Researcher: The site on this halobacterial DUF7344 domain-containing protein is mostly helical, with acidic side chains beside aromatic and basic ones. How does a nanobody satisfy both charge and shape there?

The target sequence: MDGDQLSLDTVFDLLSHSRRRHALAVLGNYDEPMTLADLADEVAVRQHEASLDEISAEEVADIYFRLYHKDVPKLTAADVVAYDQERDLVAADDNLDQCLEHFPARDE

The starting nanobody: QVQLVESGGGLVQPGGRLRLSCAASGFTFRVFIMQWYRQSPGTERELVAAISPSGRDTDYGDSVKGRFTISRDNAKTTVYLEMNSLKPEDTATYYCSAKRGGRDYWGRGTQVTVSS

The two are predicted to dock like this:
């Protein structure tokens, strides 16, 4: 590790939306890549404070859209997550820990 | 059997307009992201526009934002691309795509040529 990777302004911009914070918290608790579809499920659970079976398939699909088209491009550009589009796999990248330092990244 | 059939392509002068349609069948349309991609020879496909399953959210490539509009009609299982202020650099094969998670379906494409 050879010095700071992101400016503080960039970190706070990345953390400015609750959906992104939920996504990063989930990824901070996993040691391995997960599908973006599974991440959308986990984000939906946290966002709605409900079990997955209480959340409509359409709402989960809308969350997936926002993750795929809005959040993942922003997070990959900052080396916070890595995304393998062919396999639909998302994983923590080098700068995730820097982001987690600025909010509680817990899944108790 | 999944089918995505694009139509509406053609030859148009710069500044012109076209409307592309993509008729979908063989899957539960209302839970799929619908997308338009385009590709010129020798290049990679690039995203043109995307629309969420509910239709509430959209995404556009920077070069088409403000000129193109994606929409969907879930009752007709059809997605549209309204293309205004067309430029020669919009010349490409346009592909309809349906996505749910890591699963992608693709149409065969329709040619759009913008030339004087």
């Amino acid at each position: 590790m050879d010095g700071d990777q992101l400016s503080l302004d960039t970190v706070f911009d990345l953390l400015s939306h609750s959906r992104r914070r939920h996504a990063l918290a989930v990824l901070g608790n996993y040691d391995e890549p997960m599908t973006l579809a599974d991440l959308a499920d986990e984000v939906a659970v946290r966002q709605h404070e409900a079990s997955l079976d209480e959340i409509s398939a359409e709402e989960v699909a809308d969350i997936y859209f926002r993750l795929y088209h809005k959040d993942v491009p922003k997070l990959t550009a900052a080396d916070v997550v890595a995304y393998d589009q062919e396999r639909d796999l998302v994983a923590a990248d080098d700068n995730l820990d820097q982001c987690l330092e600025h909010f509680p990244a817990r899944d108790e | 059997q999944v089918q995505l059939v694009e139509s509406g392509g053609g030859l148009v002068q710069p500044g012109g307009r076209l409307r592309l349609s993509c008729a979908a069948s063989g899957f539960t349309f209302r839970v799929f992201i619908m997308q338009w991609y385009r590709q010129s020879p020798g290049t990679e496909r690039e995203l043109v526009a995307a629309i969420s399953p509910s239709g509430r959210d959209t995404d556009y490539g920077d070069s088409v934002k403000g000129r193109f509009t994606i929409s969907r009609d879930n009752a007709k299982t059809t997605v549209y691309l309204e293309m205004n202020s067309l430029k020669p650099e919009d010349t490409a094969t346009y592909y309809c795509s349906a996505k749910r998670g890591g699963r992608d379906y693709w149409g065969r494409g329709t040619q759009v040529t913008v030339s004087s």

Modeller: We can compare mutants with the baseline, the best design so far. All structures and outcomes here are computed, and none is confirmed by experiment. Numbering runs sequentially along each chain, without an antibody scheme.

Researcher: In the binder's CDR2, Ser52 rests on the target's Phe65, and the Thr58 backbone hydrogen-bonds to its Lys70. Does changing serine 52 to aspartate and threonine 58 to phenylalanine make it stickier?

Modeller: No, it is predicted to be less sticky. Both contacts survive, but Asp52 sits near the target's Asp62, so repulsion may contribute.

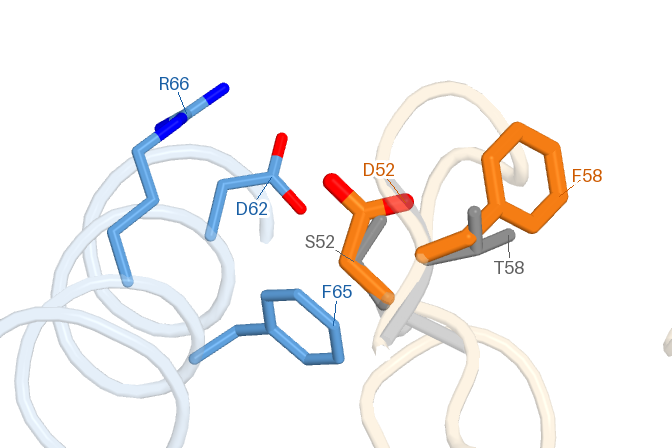
Serine 52 to aspartate and threonine 58 to phenylalanine, with old side chains gray, new ones orange and the target's Asp62, Phe65 and Arg66 blue. Only one of the repeated predictions is pictured each time, with dashes for its possible hydrogen bonds; the text goes by what most predictions agree on, which may be fewer bonds.

Researcher: Gln35 in CDR1 hydrogen-bonds to the target's His69, while Arg100 in CDR3 grazes its Ala57. Which way does binding move with glutamine 35 to arginine and arginine 100 to lysine?

Modeller: Sharply downward in the prediction, with no reliable binding arrangement. A long, charged arginine may fit poorly against His69, though either replacement could be responsible.

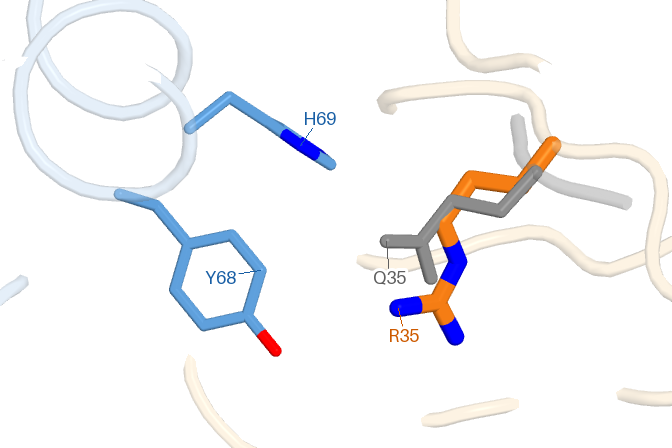
Glutamine 35 to arginine, beside the target's Tyr68 and His69.

Researcher: Ser54 in CDR2 hydrogen-bonds to the target's Asp62 through both backbone and side chain. How does serine 54 to glycine, with arginine 100 to threonine, affect affinity?

Modeller: Predicted affinity falls steeply. Gly54 keeps only the backbone bond, and Thr100 makes no lasting contact. The missing hydroxyl is a plausible cost, since it suits a carboxylate partner.

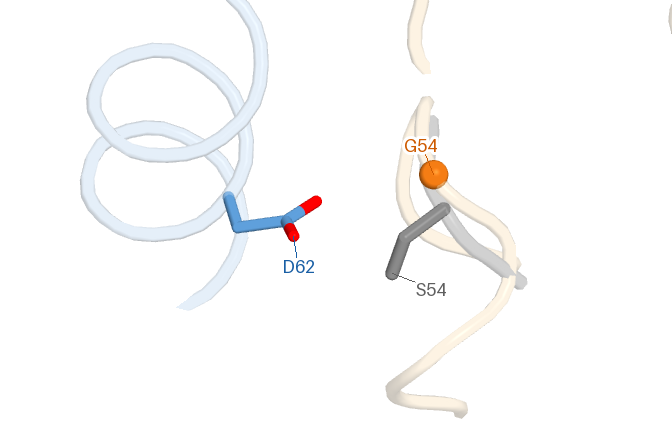
Serine 54 to glycine, beside the target's Asp62.

Researcher: The backbones of Thr58 and CDR3's Gly101 bond to the target's Lys70 and Tyr64, respectively. Is the mutant with threonine 58 to isoleucine and glycine 101 to alanine stickier?

Modeller: No, it is modelled as much less sticky. Both hydrogen bonds give way to glancing contacts, suggesting that the backbone shifts without gaining useful packing.

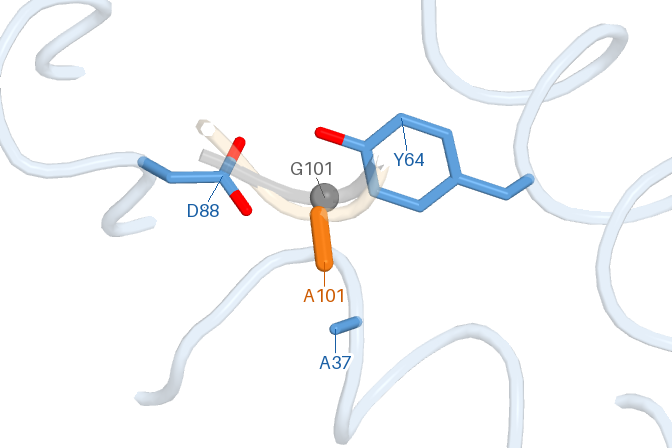
Glycine 101 to alanine, among the target's Ala37, Tyr64 and Asp88.

Researcher: Ser52 lies against the target's Phe65, and Gly102 in CDR3 brushes its Tyr64 and Asp88. Where does binding go with serine 52 to tryptophan and glycine 102 to phenylalanine?

Modeller: Predicted binding deteriorates greatly, and the complex has no dependable geometry. Large rings replace small residues, so crowding at either position is plausible.

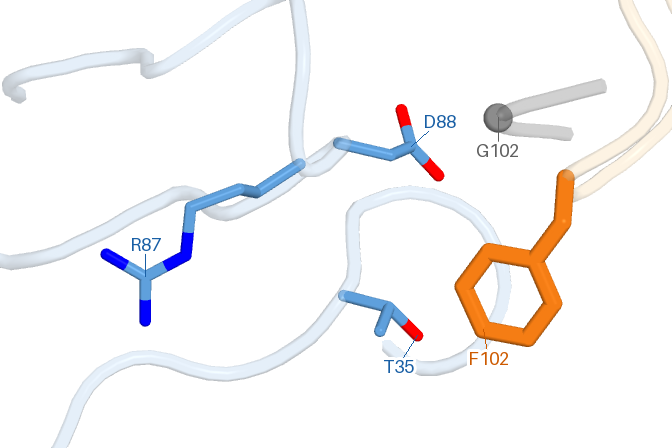
Glycine 102 to phenylalanine, laid onto the baseline's pose near the target's Thr35, Arg87 and Asp88.

Researcher: Arg30 in CDR1 forms a salt bridge with the target's Glu58. Arg56 in CDR2 pairs with its Glu59 and Asp62, but lies near its positive Arg66. What do arginine 30 to phenylalanine and arginine 56 to serine do to affinity?

Modeller: Computed affinity decreases. Phe30 hardly reaches Glu58, and Ser56 hydrogen-bonds to Arg66. Relieving the repulsion apparently fails to repay the lost salt bridges.

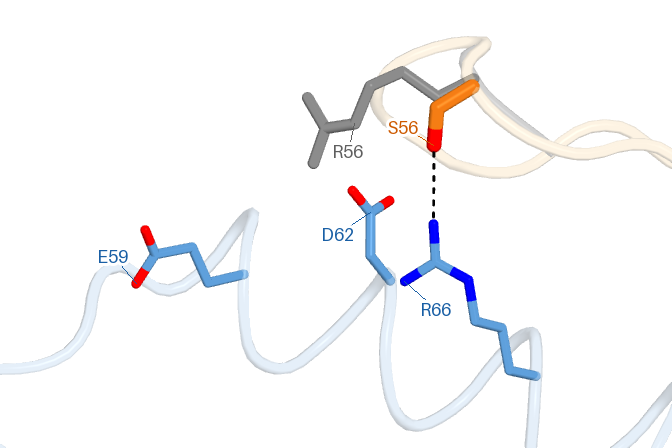
Arginine 56 to serine, near the target's Glu59, Asp62 and Arg66.

Researcher: Do arginine 30 to glycine and glycine 101 to valine, at the residues bonded to the target's Glu58 and Tyr64, make the binder stickier?

Modeller: No, far less sticky, by prediction. Val101 packs against the target's Ala37, but both bonds disappear, as does the one from Gln35 to the target's His69. A small greasy contact seems poor compensation.

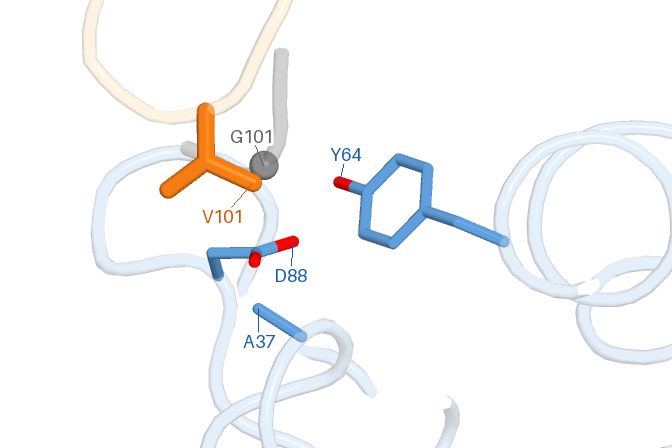
Glycine 101 to valine, among the target's Ala37, Tyr64 and Asp88.

Researcher: Pro53 in CDR2 sits against the target's Ala61 and Asp62, and Ser54 bonds to that aspartate. Which direction does binding take with proline 53 to tryptophan and serine 54 to isoleucine?

Modeller: Far downward, with no credible complex predicted. Isoleucine has no hydroxyl to offer Asp62, and both replacements bring greasy bulk to an acidic patch, which probably resists burial.

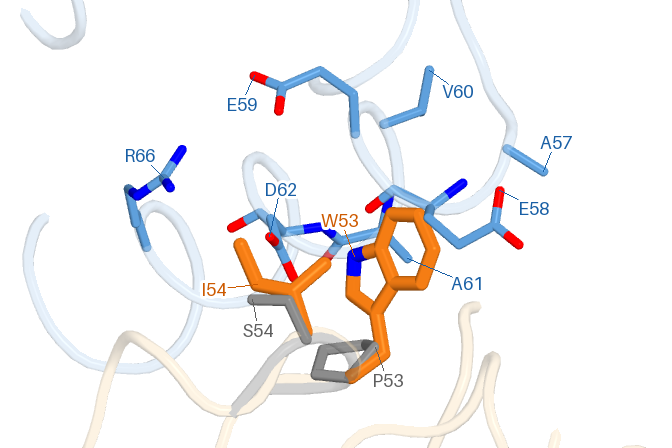
Proline 53 to tryptophan and serine 54 to isoleucine, laid onto the baseline's pose near the target's Glu58, Ala61 and Asp62.

Researcher: What happens to affinity with proline 53 to methionine and glycine 101 to tyrosine, at the residues touching the target's Ala61, Asp62 and Tyr64?

Modeller: Expected affinity drops heavily. The binder's placement is uncertain, so there are no contacts to explain the loss or assign it to either replacement.

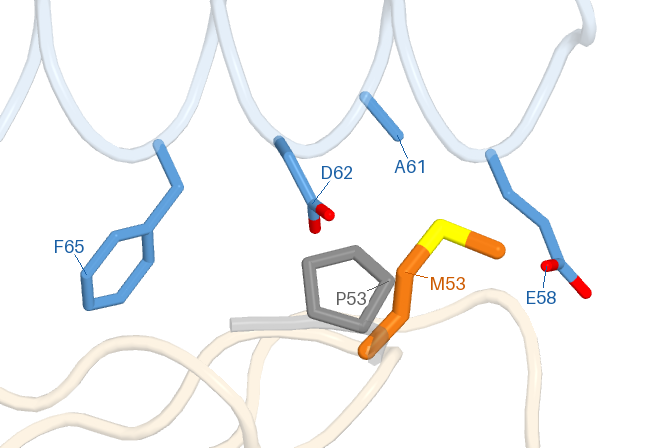
Proline 53 to methionine, near the target's Glu58, Ala61, Asp62 and Phe65.

Researcher: Lys99 in CDR3 lies along the target's Tyr64 and Tyr68, while Pro53 meets its Ala61 and Asp62. Do proline 53 to glutamine and lysine 99 to asparagine make it stickier?

Modeller: Yes, it is predicted to be stickier, and this mutant becomes the baseline. Gln53 keeps the Ala61 contact, and Asn99 both packs against Tyr68 and hydrogen-bonds to it, as a short amide can.

Elsewhere, Arg56 gains a salt bridge to the target's Glu58, Gln35 packs against its His69, and the backbone bond to its Tyr64 passes from Gly101 to Gly102. The binder's Ser54 loses its backbone bond to Asp62, and Asp59 its bond to His69. The gain may reflect this whole resettling.

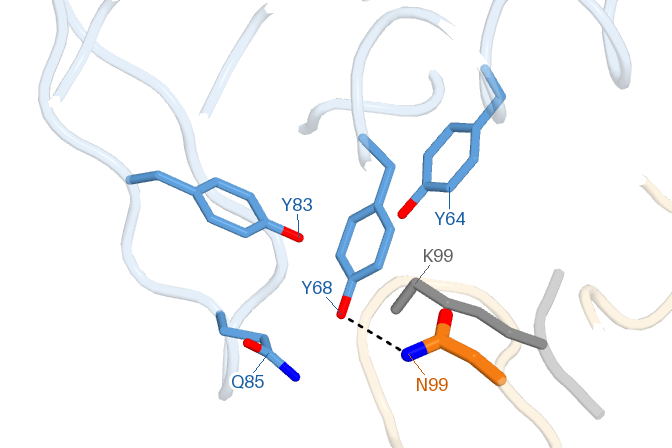
Lysine 99 to asparagine, among the target's Tyr64, Tyr68, Tyr83 and Gln85.

Researcher: Gly101 now only skims the target's Tyr64, Gln85 and Asp88, while CDR3's Asp104 hydrogen-bonds to that glutamine. Does binding shift with glycine 101 to tyrosine and aspartate 104 to asparagine?

Modeller: Predicted binding hardly moves, so the baseline stays. Tyr101 packs against the target's Ala37 and Tyr64, but Asn104 loses the Gln85 bond. A gain and a loss may cancel.

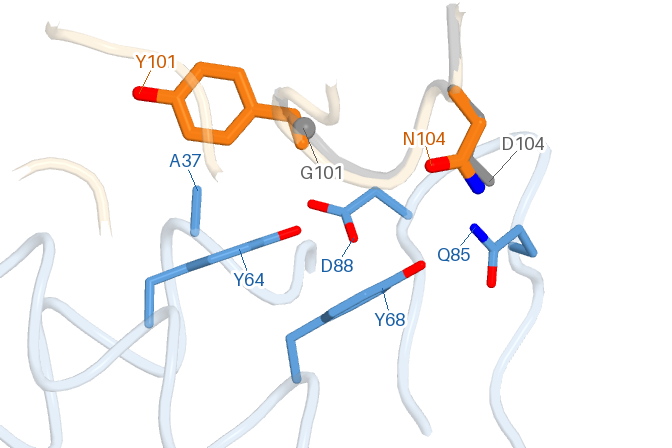
Glycine 101 to tyrosine and aspartate 104 to asparagine, near the target's Ala37, Tyr64, Tyr68, Gln85 and Asp88.

Researcher: Ala50 in CDR2 nestles against the target's Phe65 and His69. How does affinity respond to alanine 50 to methionine, together with glycine 101 to arginine at that lightly touching position?

Modeller: Modelled affinity decreases greatly, and no trustworthy pose emerges. Methionine may overfill the space by those rings, though the arginine could also be responsible.

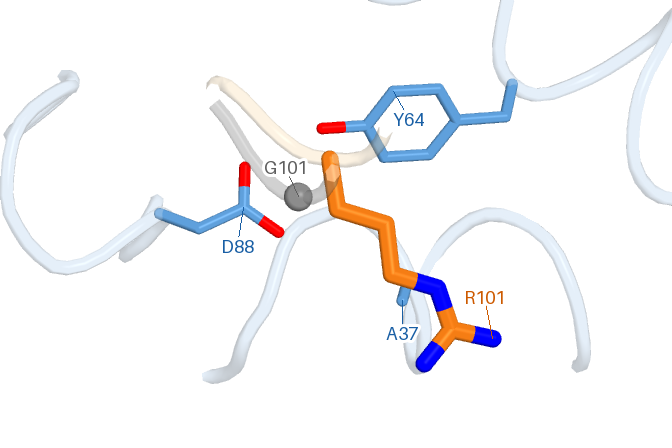
Glycine 101 to arginine, among the target's Ala37, Tyr64 and Asp88.

Researcher: Ile33 in CDR1 touches the target's Tyr64, Phe65 and His69, and Asp104 bonds to its Gln85. Is it stickier with isoleucine 33 to leucine and aspartate 104 to glutamate?

Modeller: No, the prediction is much less sticky, with no convincing docked position. Both replacements preserve chemical character, so branching or length probably matters at one position or both.

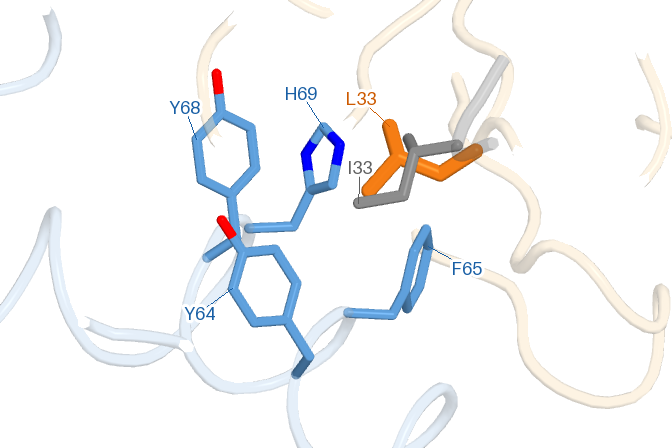
Isoleucine 33 to leucine, beside the target's Tyr64, Phe65, Tyr68 and His69.

Researcher: Asp59 in CDR2 leans on the target's His69, and the Gly102 backbone bonds to its Tyr64 and Gln85. Which way does binding go with aspartate 59 to tyrosine and glycine 102 to serine?

Modeller: Steeply downward, as computed, and the binder's position is unresolved. Those backbone bonds may need glycine's flexibility, or Tyr59 may crowd His69.

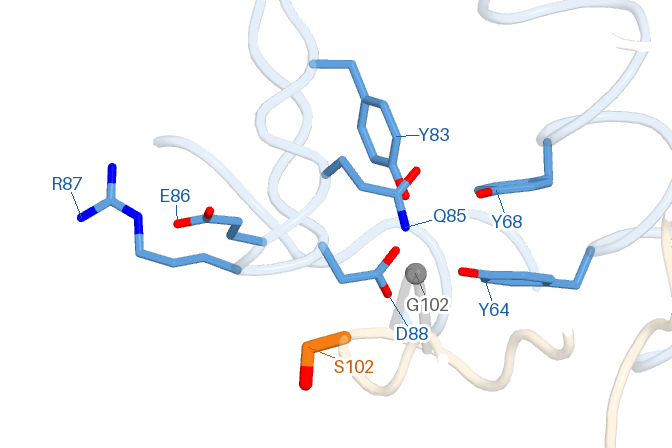
Glycine 102 to serine, near the target's Tyr64, Tyr68, Gln85 and Asp88.

Researcher: Ser54 touches the target's Glu58 and bonds to its Asp62, while Gly101 still only skims its Tyr64. What is the effect on affinity of serine 54 to threonine and glycine 101 to tyrosine?

Modeller: Predicted affinity increases, and both replacements enter the baseline. Thr54 retains serine's contacts, and Tyr101 packs against the target's Ala37 and Tyr64. The ring plausibly pays off with Asp104 still in place, but threonine may contribute too.

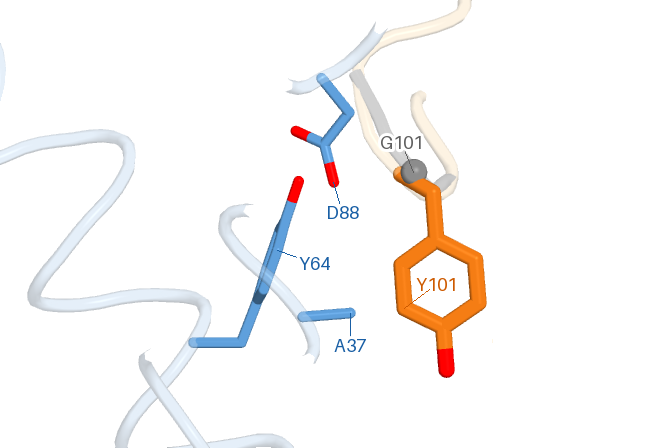
Glycine 101 to tyrosine, among the target's Ala37, Tyr64 and Asp88.

Researcher: Ile33 contacts the target's Tyr64, Phe65 and His69, and Tyr101 its Ala37 and Tyr64. Do isoleucine 33 to serine and tyrosine 101 to arginine make it stickier?

Modeller: No, it is expected to be far less sticky. Arg101 keeps the Ala37 contact and gains a salt bridge to the target's Asp41, but Ser33 packs only against Phe65. The binder's Gln35, Thr54 and Asn99 also lose hydrogen bonds, suggesting that reduced packing loosens the wider interface.

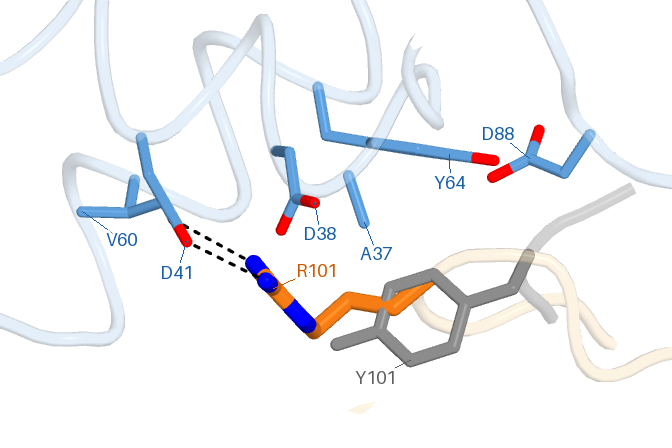
Tyrosine 101 to arginine, near the target's Ala37, Asp41, Tyr64 and Asp88.

Researcher: Which design comes out best overall?

Modeller: The one carrying Gln53, Thr54, Asn99 and Tyr101. It is predicted to bind far better than the start, with a confidently modelled interface.

Its sequence: QVQLVESGGGLVQPGGRLRLSCAASGFTFRVFIMQWYRQSPGTERELVAAISQTGRDTDYGDSVKGRFTISRDNAKTTVYLEMNSLKPEDTATYYCSANRYGRDYWGRGTQVTVSS

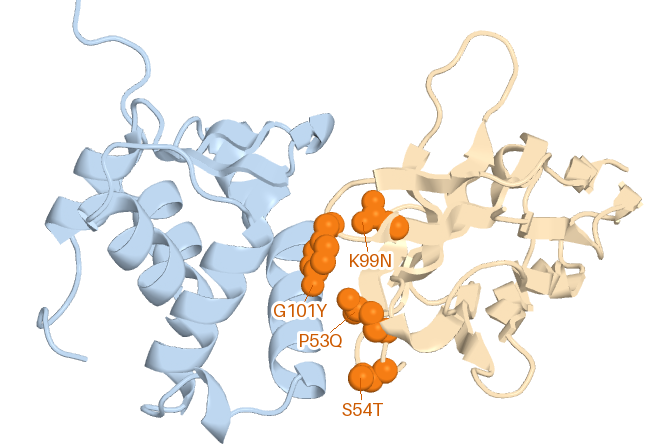
The whole final complex, with the target pale blue, the binder pale orange and side chains that differ from the start as orange spheres.

Researcher: What does this target want from a binder?

Modeller: The predictions favor close packing on its Tyr64, Phe65 and His69 from the binder's branched Ile33, small Ala50 and Ser52, and framework Leu47, with an aromatic ring at 101 reaching the target's Ala37.

Around that core, they favor amides at binder positions 35, 53 and 99, and a hydroxyl at 54 and arginine at 56 for the target's Asp62. The binder's Asp57 pairs with the target's Arg66 and Lys70, while Gly102 and Asp104 hold its Gln85.

They disfavor bulk at binder positions 50, 52 and 102, negative charge or large greasy groups near the target's Asp62, and trading core packing for a salt bridge. Because replacements come in pairs, each single-position preference remains an inference.